The target was a bacterial type II toxin-antitoxin system RelE/ParE family toxin.

Target sequence: MYKIKILSRAIDSITSIVDYIAKDNLFYANQVQDYIYKSIRLLEEYPFIGPELDKKYRSIVESKYKFKIVYRISGKTVFIVGIYREQKSWK

Starting antibody Fv, with its heavy (H:) and light (L:) chains each numbered sequentially: VH: DVQLVESGGGLVQPGGSRKLSCAASGFTFSKYDMHWVRQAPEKGLEWVAYIGDKGIQIYYADTVKGRFTISRDNPKNTLFLQMTSLRSEDTAMYYCARQINSPDKGQGALDVWGAGTTVTVSS VL: DIQLTQSPASLAVSLGQRVTISCRASESVSDSSHSFMQWYQQKPGQPPKLLIYAASNRYSGVPARFSGSGSGTDFSLNIHPVEEDDIAMYFCQQTLKIPLTFGGGTKLEIK

Folding the sequences together gives this model.
């Protein structure tokens, strides 16, 4: 099993996404957060499941809310470097 | 038994600081979102702050933003409220409250409350 | 912010009577699946205690004489028959939107 390290910039991105949703529906914001973290935890077991973006980074797309999770692998550790939205309406 | 115990209240001067603690027992603390709710003498309930189970999502009432900081120590089963720049209108009983843990139930209801700790801000 | 207006502010009833407490929200606190309205009882000198969650669900251990109803902006707590143990303040709370807000409370007394 690989270790997961979520970098501060990625934590800030998750926080911004969830806070934006919480203004309209706190319950839904909590569900989105849980689903993002569930997708990140998948990388403990399947660190290479995401296609390569370049020589250093990989990504997965979270299937329900369509967030892109960008990460890199170093040794036995997966570093979550960014969480991104395509800036499309999800309401 | 599921229990929340607040501590750290007392008398404080305007402009002063206080740190409240809430010790949790009888449940897996790290699975629950937590709140602070206060009640001034002869007044209703006012929601103060929220913290998610991972300590990432944090929200405050406008009346305390910039002055209060909610935090949690999941290994120690403890919730905190750091209060600064205290005002007379902050005088209240402060309750620690647990949100029901369920994507399917509770809809944010507060099912376990502590007995509260009183903060009195007076000159 | 979602404001919750409870009515009446206070009432006194005889044992065995029916009590209906109203909570009106300044905007809907329901989505397509759920209502984010809770009811709490607070007896003198005690913390609040959860009675009803999601508008109409009794919390574990709450007597059947308590019931909740409503959706959207209009919600009610019903107590029938009123017992002496029901002397308390009653608060509604919405949990849909930050900031979370409570109603002003309703004081129930027995004649």
């Amino acid at each position: 099993m690989y270790k997961i390290k979520i970098l501060s910039r990625a934590i800030d991105s998750i926080t911004s996404i969830v806070d934006y949703i919480a203004k309209d529906n706190l319950f839904y914001a909590n569900q989105v957060q849980d689903y993002i973290y569930k997708s990140i935890r998948l990388l403990e077991e399947y660190p290479f499941i995401g296609p390569e973006l370049d020589k250093k980074y990989r990504s997965i797309v979270e299937s329900k809310y369509k967030f892109k999770i960008v990460y890199r692998i170093s040794g036995k550790t997966v570093f979550i470097v960014g969480i991104y939205r395509e800036q499309k309406s999800w309401k | 038994d599921v229990q929340l115990v607040e501590s750290g209240g007392g008398l404080v001067q305007p402009g002063g600081s206080r740190k409240l603690s809430c010790a949790a027992s009888g449940f897996t603390f790290s699975k629950y979102d937590m709140h602070w709710v206060r009640q001034a003498p002869e007044k209703g309930l006012e929601w103060v702050a929220y913290i998610g189970d991972k300590g990432i999502q944090i929200y405050y009432a406008d009346t305390v933003k910039g002055r209060f900081t909610i935090s949690r120590d999941n290994p120690k089963n403890t919730l905190f409220l750091q209060m600064t720049s205290l005002r007379s209108e902050d005088t209240a009983m402060y309750y620690c409250a647990r949100q029901i843990n369920s994507p399917d139930k509770g809809q944010g209801a507060l099912d376990v409350w502590g007995a509260g700790t009183t903060v009195t801000v007076s000159s | 912010d979602i404001q919750l207006t409870q009515s009446p502010a206070s009432l006194a009833v005889s044992l065995g009577q029916r009590v209906t407490i109203s909570c009106r929200a300044s905007e809907s606190v329901s989505d397509s699946s759920h209502s984010f309205m809770q009811w709490y009882q607070q007896k003198p000198g005690q913390p609040p205690k959860l009675l009803i969650y999601a508008a109409s669900n009794r919390y574990s251990g709450v007597p059947a004489r308590f019931s909740g109803s409503g959706s959207g902006t209009d919600f009610s707590l019903n107590i029938h028959p009123v017992e002496e143990d029901d002397i308390a303040m009653y608060f509604c709370q919405q949990t849909l939107k930050i900031p979370l807000t409570f109603g002003g409370g309703t004081k129930l007394e027995i004649k």

Nothing was measured in the lab; all structures and effects on binding were a model's predictions.

With H:S102Y and L:L96T, the complex was predicted to form less readily than with the starting sequence. The mutations put an aromatic ring in CDR-H3 and a smaller, polar side chain in CDR-L3. Neither design had a reliable pose, so contacts could not explain the result. The starting design remained the parent sequence.

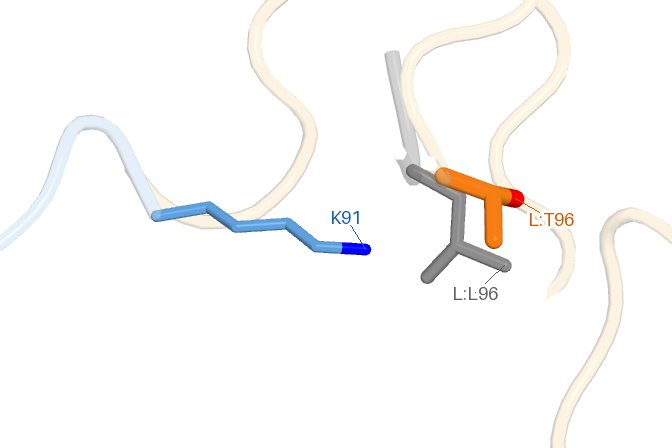
L:L96T with target Lys91, the old binder overlaid on the new pose; close-ups show old side chains in gray, new ones in orange and target residues in blue. Only one of the repeated predictions is pictured each time, with dashes for its possible hydrogen bonds; a bond that most other predictions lack is treated as absent in the text.

The H:Y59K, L:L100F variant was expected to bind less avidly than the parent sequence. It traded a CDR-H2 ring for a positive charge and enlarged a hydrophobic residue in CDR-L3. Its placement on the target was too uncertain to suggest a cause, and both mutations were dropped.

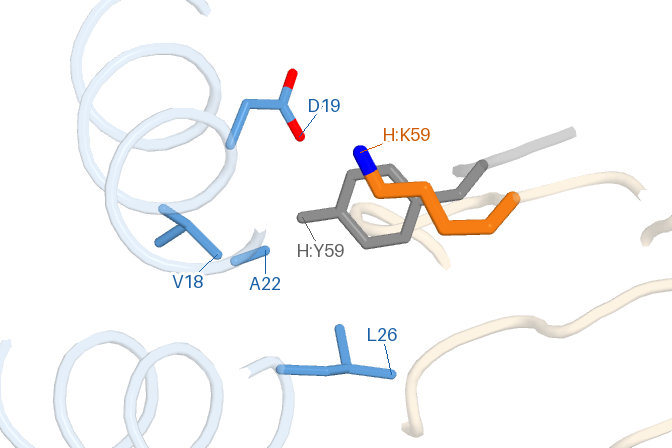
H:Y59K with target Val18, Asp19, Ala22 and Leu26.

In the model, the H:Y50W, H:I56Y, L:I98V variant seemed to bind less strongly than the parent sequence. Two CDR-H2 side chains grew and one in CDR-L3 shrank, but there was still no dependable pose to interpret. None was kept.

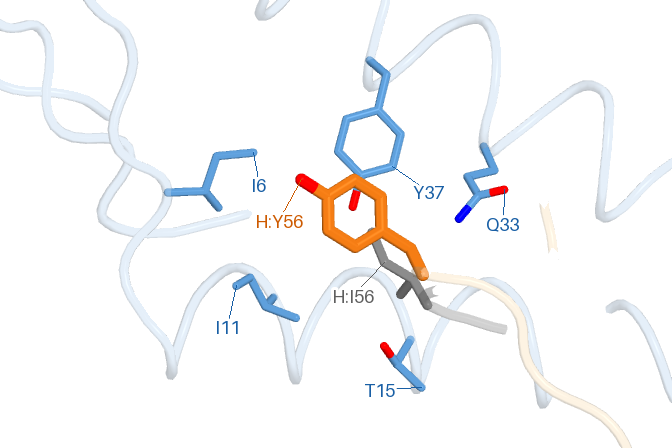
H:I56Y with target Ile6, Ile11, Thr15, Gln33 and Tyr37.

L:F36L and L:L96F were evaluated together, and the predicted effect on binding was unfavorable. They exchanged phenylalanine and leucine between CDR-L1 and CDR-L3. The binding geometry stayed unresolved, leaving the loss unexplained and the parent sequence unchanged.

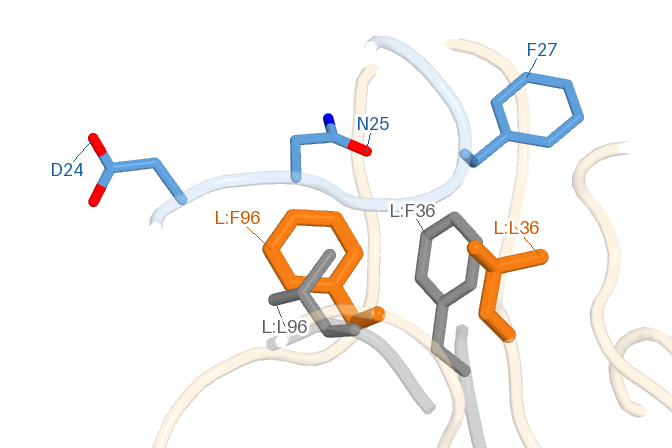
L:L96F and L:F36L with target Asp24, Asn25 and Phe27.

When the binder underwent H:Y50F and H:G108I, its complex was predicted to form more readily. A credible pose emerged, in which H:Ile108 of CDR-H3 rested against target Leu26, while H:Phe50 of CDR-H2 made no consistent contact. Giving a helical leucine a hydrophobic partner, which glycine could not supply, plausibly helped, though removing the tyrosine hydroxyl may also have mattered. Both mutations entered the parent sequence.

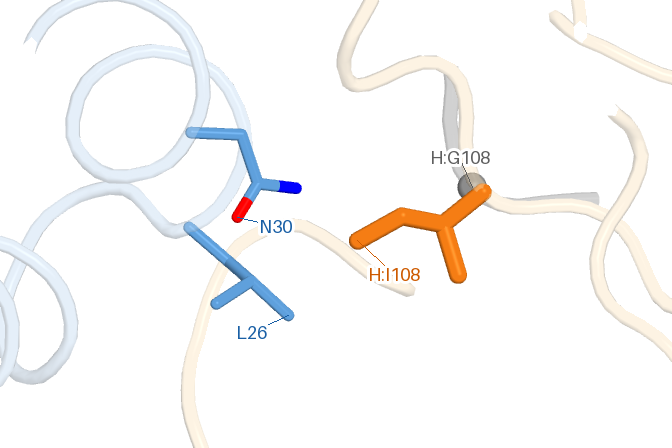
H:G108I with target Leu26 and Asn30.

The H:N101Y, H:Q107Y variant was expected to bind more avidly than the parent sequence. In CDR-H3, H:Asn101 had lacked a stable partner, whereas H:Tyr101 lay against target Phe27, Asn30 and Gln31 and hydrogen-bonded to the Gln31 backbone. H:Tyr107 only grazed target Phe27, as the glutamine had. The contacts pointed to H:Tyr101, whose ring and hydroxyl suited a mixed aromatic and polar patch, but it was not tested alone. Both tyrosines were carried forward.

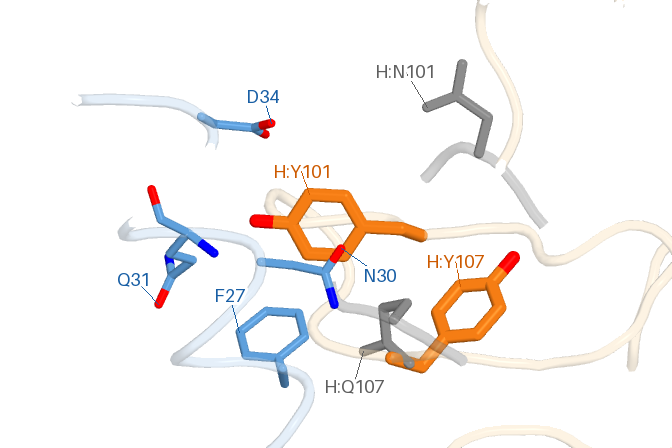
H:N101Y and H:Q107Y with target Phe27, Asn30, Gln31 and Asp34, the old binder overlaid on the new pose.

As modelled, the H:D33Q, H:K54E, H:Y59F variant seemed to bind far less strongly than the parent sequence. Previously, H:Asp33 of CDR-H1 had brushed target Asn30. In CDR-H2, H:Lys54 had leaned on target Tyr37, and H:Tyr59 had covered target Asp19 and Ala22, hydrogen-bonding to Asp19. The variant could no longer be placed reliably and was discarded. The charge reversal and the missing hydroxyl were both plausible causes.

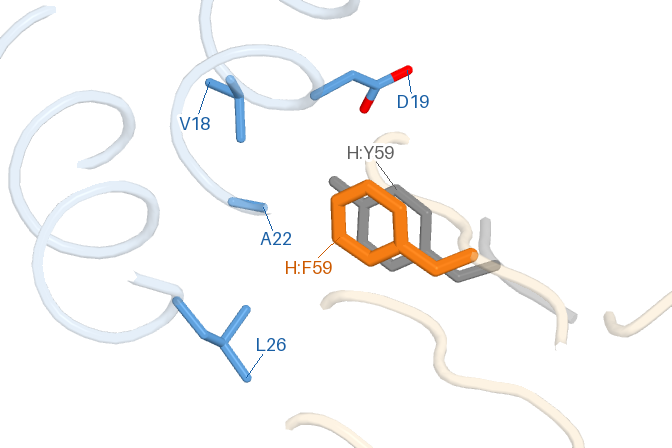
H:Y59F with target Val18, Asp19, Ala22 and Leu26.

H:K54R, H:Q99M and L:S35N were assessed together, and the computed effect on binding was favorable. H:Arg54 sat against target Tyr37 like the lysine before it, H:Met99 in CDR-H3 kept a marginal contact with target Leu26 and Asn30, and neither L:Ser35 nor L:Asn35 in CDR-L1 engaged the target consistently. Arginine's flat guanidinium group may have suited the aromatic ring better, but the unchanged contacts did not establish a cause. All three were kept.

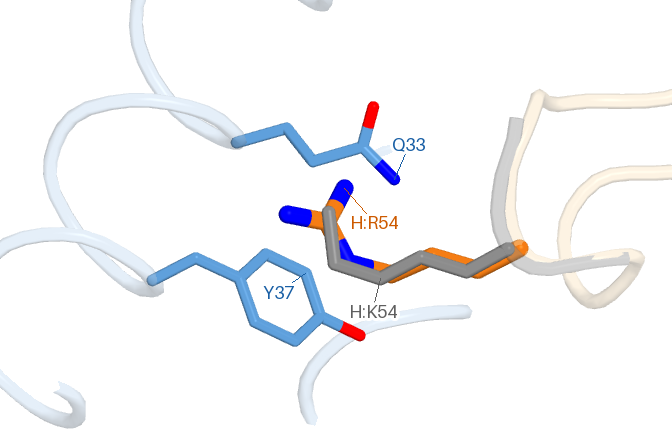
H:K54R with target Gln33 and Tyr37.

With H:D33G and H:Y59K, the complex was predicted to form less readily. H:Gly33 lost the faint contact with target Asn30, and H:Lys59 replaced the tyrosine's packing and hydrogen bond with a salt bridge to target Asp19. Elsewhere, H:Phe50 reached target Leu26, and H:Tyr101 and L:Ile98 gained hydrogen bonds to target Asp34 and Asp24, respectively. However, H:Gln57 parted from target Val18, L:Asp31 from target Asn25, and L:His34 from target Phe27. The new interactions apparently did not repay those losses, and the parent sequence stood.

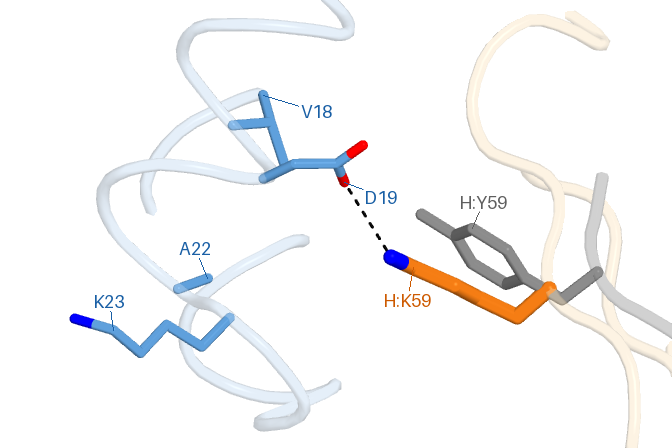
H:Y59K with target Val18, Asp19, Ala22 and Lys23.

The H:G106P, L:F36V variant was expected to bind far less avidly than the parent sequence. H:Pro106 in CDR-H3 pressed against target Phe27, which the glycine had only skimmed, but L:Val36 lost the phenylalanine's contact with that ring, and L:His34 let go of it too. Proline was probably a poor substitute for these aromatic partners and may also have constrained the loop. Neither mutation was retained.

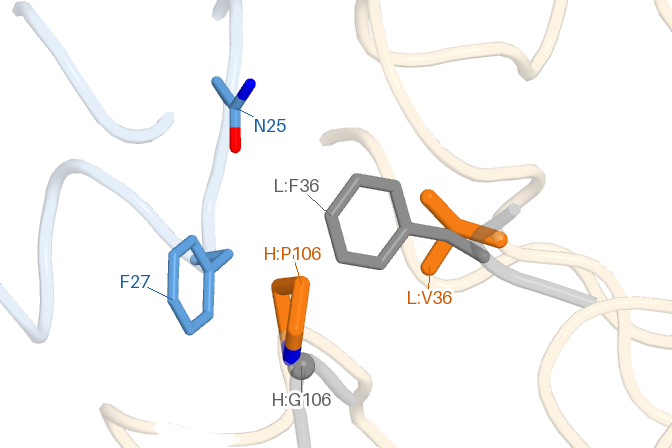
L:F36V and H:G106P with target Asn25 and Phe27.

In the model, the H:I108L, L:L96R variant seemed to bind about as strongly as the parent sequence. H:Leu108 met target Leu26 and Phe27 just as isoleucine had. L:Arg96 kept the main-chain hydrogen bond with target Leu26 and added a salt bridge to target Asp24 and a hydrogen bond to its backbone. Packing against target Asn25 passed from L:Leu96 to L:Phe36. The cost of stripping water from the charges may have offset the new bonds. The parent sequence was retained.

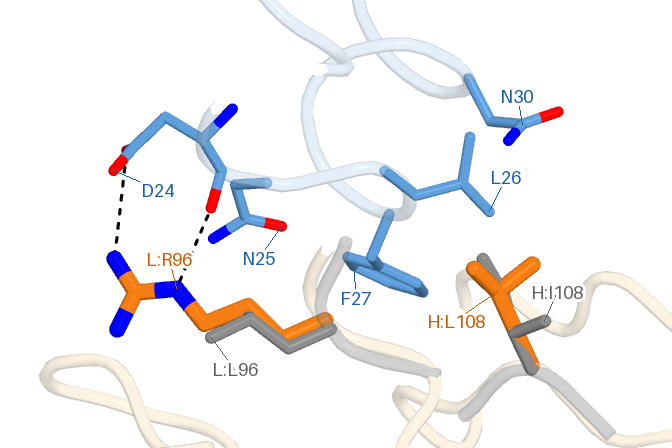
L:L96R and H:I108L with target Asp24, Asn25, Leu26, Phe27 and Asn30.

H:G106N, H:Y107T and L:T95S were evaluated together, and the prediction for binding was strongly unfavorable. H:Asn106 made fuller contact with target Phe27, while H:Thr107 and CDR-L3's L:Ser95 kept glancing contacts with target Phe27 and Leu26, respectively. H:Tyr101 lost its hydrogen bond to target Gln31, L:His34 left target Phe27, and L:Asp31 switched its hydrogen bond from target Asn25 to Tyr28. These shifts suggested that altering CDR-H3 had disturbed how the binder sat. The variant was set aside.

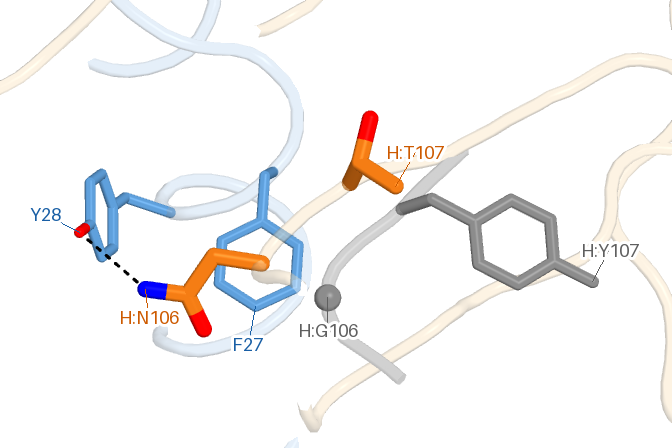
H:G106N and H:Y107T with target Phe27 and Tyr28.

When the binder underwent H:I56N and H:S102D, its complex was predicted to form more readily. H:Ile56 had rested on target Ile11, whereas H:Asn56 only brushed target Ile11, Thr15 and Tyr37. H:Asp102, like the serine, scarcely reached target Phe27. The contacts did not account for the gain, though polar side chains may have suited these peripheral positions. Both mutations joined the parent sequence.

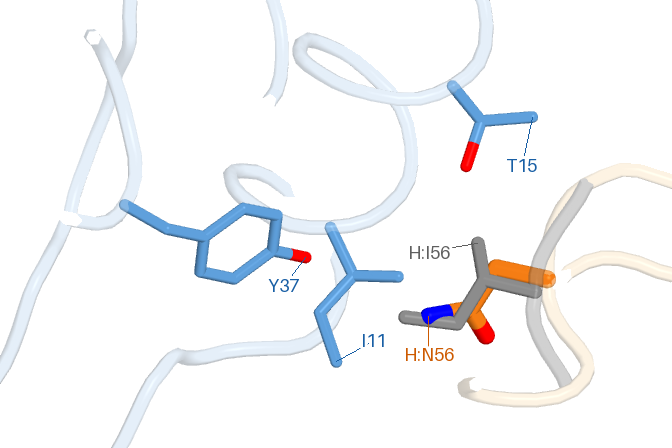
H:I56N with target Ile11, Thr15 and Tyr37.

The L:D31K, L:R58L, L:I98V variant was expected to bind much less avidly than the parent sequence. L:Ile98 had fitted against target Leu26, but the shorter valine only grazed it, along with target Ala22 and Lys23. L:Lys31 reversed a CDR-L1 charge while making only faint contact with target Asp24 and Asn25, and the CDR-L2 position had no regular partner as L:Arg58 or L:Leu58. L:His34 again lost target Phe27. Looser packing around target Leu26 and Phe27 was a possible cause, and all three mutations were dropped.

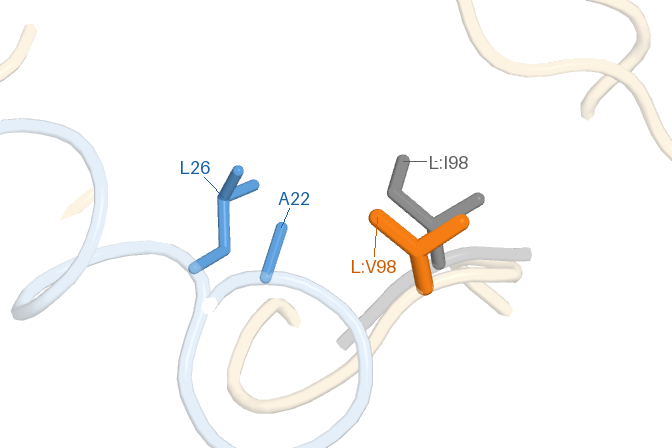
L:I98V with target Ala22 and Leu26.

As modelled, the H:R54D, H:Y101D variant seemed to bind far less strongly than the parent sequence. It removed the arginine beside target Tyr37 and the tyrosine that had engaged target Phe27, Asn30 and Gln31, and no trustworthy pose remained. Short, charged aspartates presumably could not replace those broad surfaces, and target Asp34 may have repelled H:Asp101. The parent sequence stayed as it was.

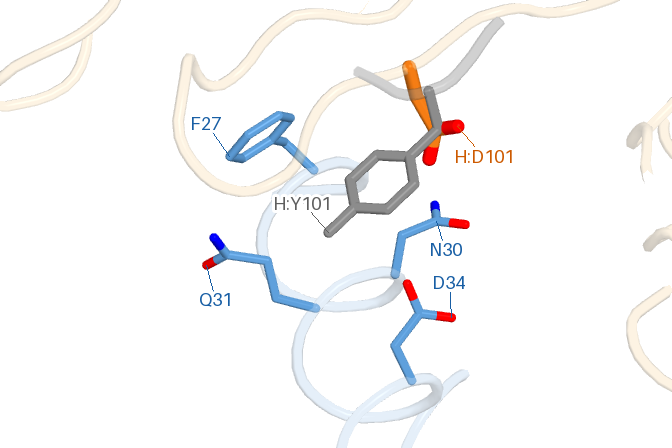
H:Y101D with target Phe27, Asn30, Gln31 and Asp34, the variant overlaid on the earlier design's pose.

H:R54K, H:Y107F and H:I108L were assessed together, and the computed effect on binding was unfavorable. Each kept its predecessor's contacts: H:Lys54 with target Tyr37, H:Phe107 faintly with target Phe27, and H:Leu108 with target Leu26 and Phe27. H:Met99 even settled more closely against target Leu26, so the contacts did not explain the loss. A preference for H:Arg54 would have fitted both this result and the earlier gain, but was never isolated. None of the mutations was kept.

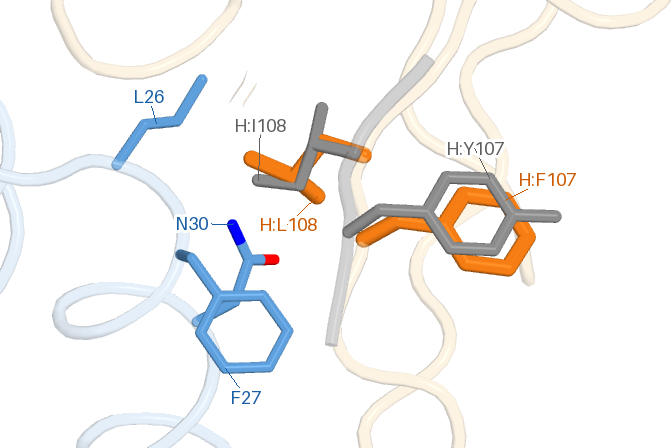
H:I108L and H:Y107F with target Leu26 and Phe27.

The best design carried H:Y50F, H:K54R, H:I56N, H:Q99M, H:N101Y, H:S102D, H:Q107Y, H:G108I and L:S35N. It had a confidently modelled interface and was predicted to bind far better than the starting design.

Final sequence: VH: DVQLVESGGGLVQPGGSRKLSCAASGFTFSKYDMHWVRQAPEKGLEWVAFIGDRGNQIYYADTVKGRFTISRDNPKNTLFLQMTSLRSEDTAMYYCARMIYDPDKGYIALDVWGAGTTVTVSS VL: DIQLTQSPASLAVSLGQRVTISCRASESVSDSSHNFMQWYQQKPGQPPKLLIYAASNRYSGVPARFSGSGSGTDFSLNIHPVEEDDIAMYFCQQTLKIPLTFGGGTKLEIK

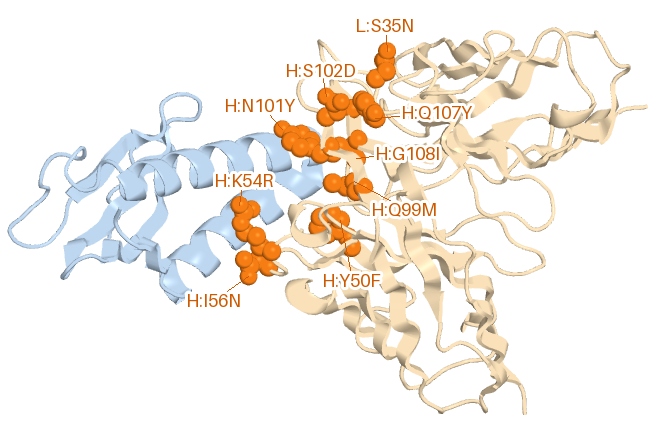
The whole final complex, with the target in pale blue, the binder in pale orange and side chains that differ from the start as orange spheres.

Overall, the predictions favored enclosing target Leu26 and Phe27 with hydrophobic and aromatic side chains: H:Ile108 against both, L:Ile98 against Leu26, and H:Tyr101, L:His34 and L:Phe36 around Phe27. Tyrosines suited places where packing and hydrogen bonding could be combined, with H:Tyr101 reaching the target Gln31 backbone and H:Tyr59 engaging target Asp19 and Ala22. A long, positively charged H:Arg54 lay against target Tyr37, and H:Gln57 against target Val18. L:Leu96 and L:Lys97 lined target Lys23 to Asn25, with a main-chain hydrogen bond between L:Leu96 and target Leu26. Polar residues were accommodated at the margins, as H:Asn56 and H:Asp102.

The predictions disfavored variants with acidic replacements for H:Arg54 or H:Tyr101, lysine or phenylalanine in place of H:Tyr59, smaller side chains at L:Phe36 or L:Ile98, or proline or asparagine in place of H:Gly106. Variants that added salt bridges to target Asp19 or Asp24 brought no predicted gain. Because every variant combined mutations, these preferences for individual positions remained inferences.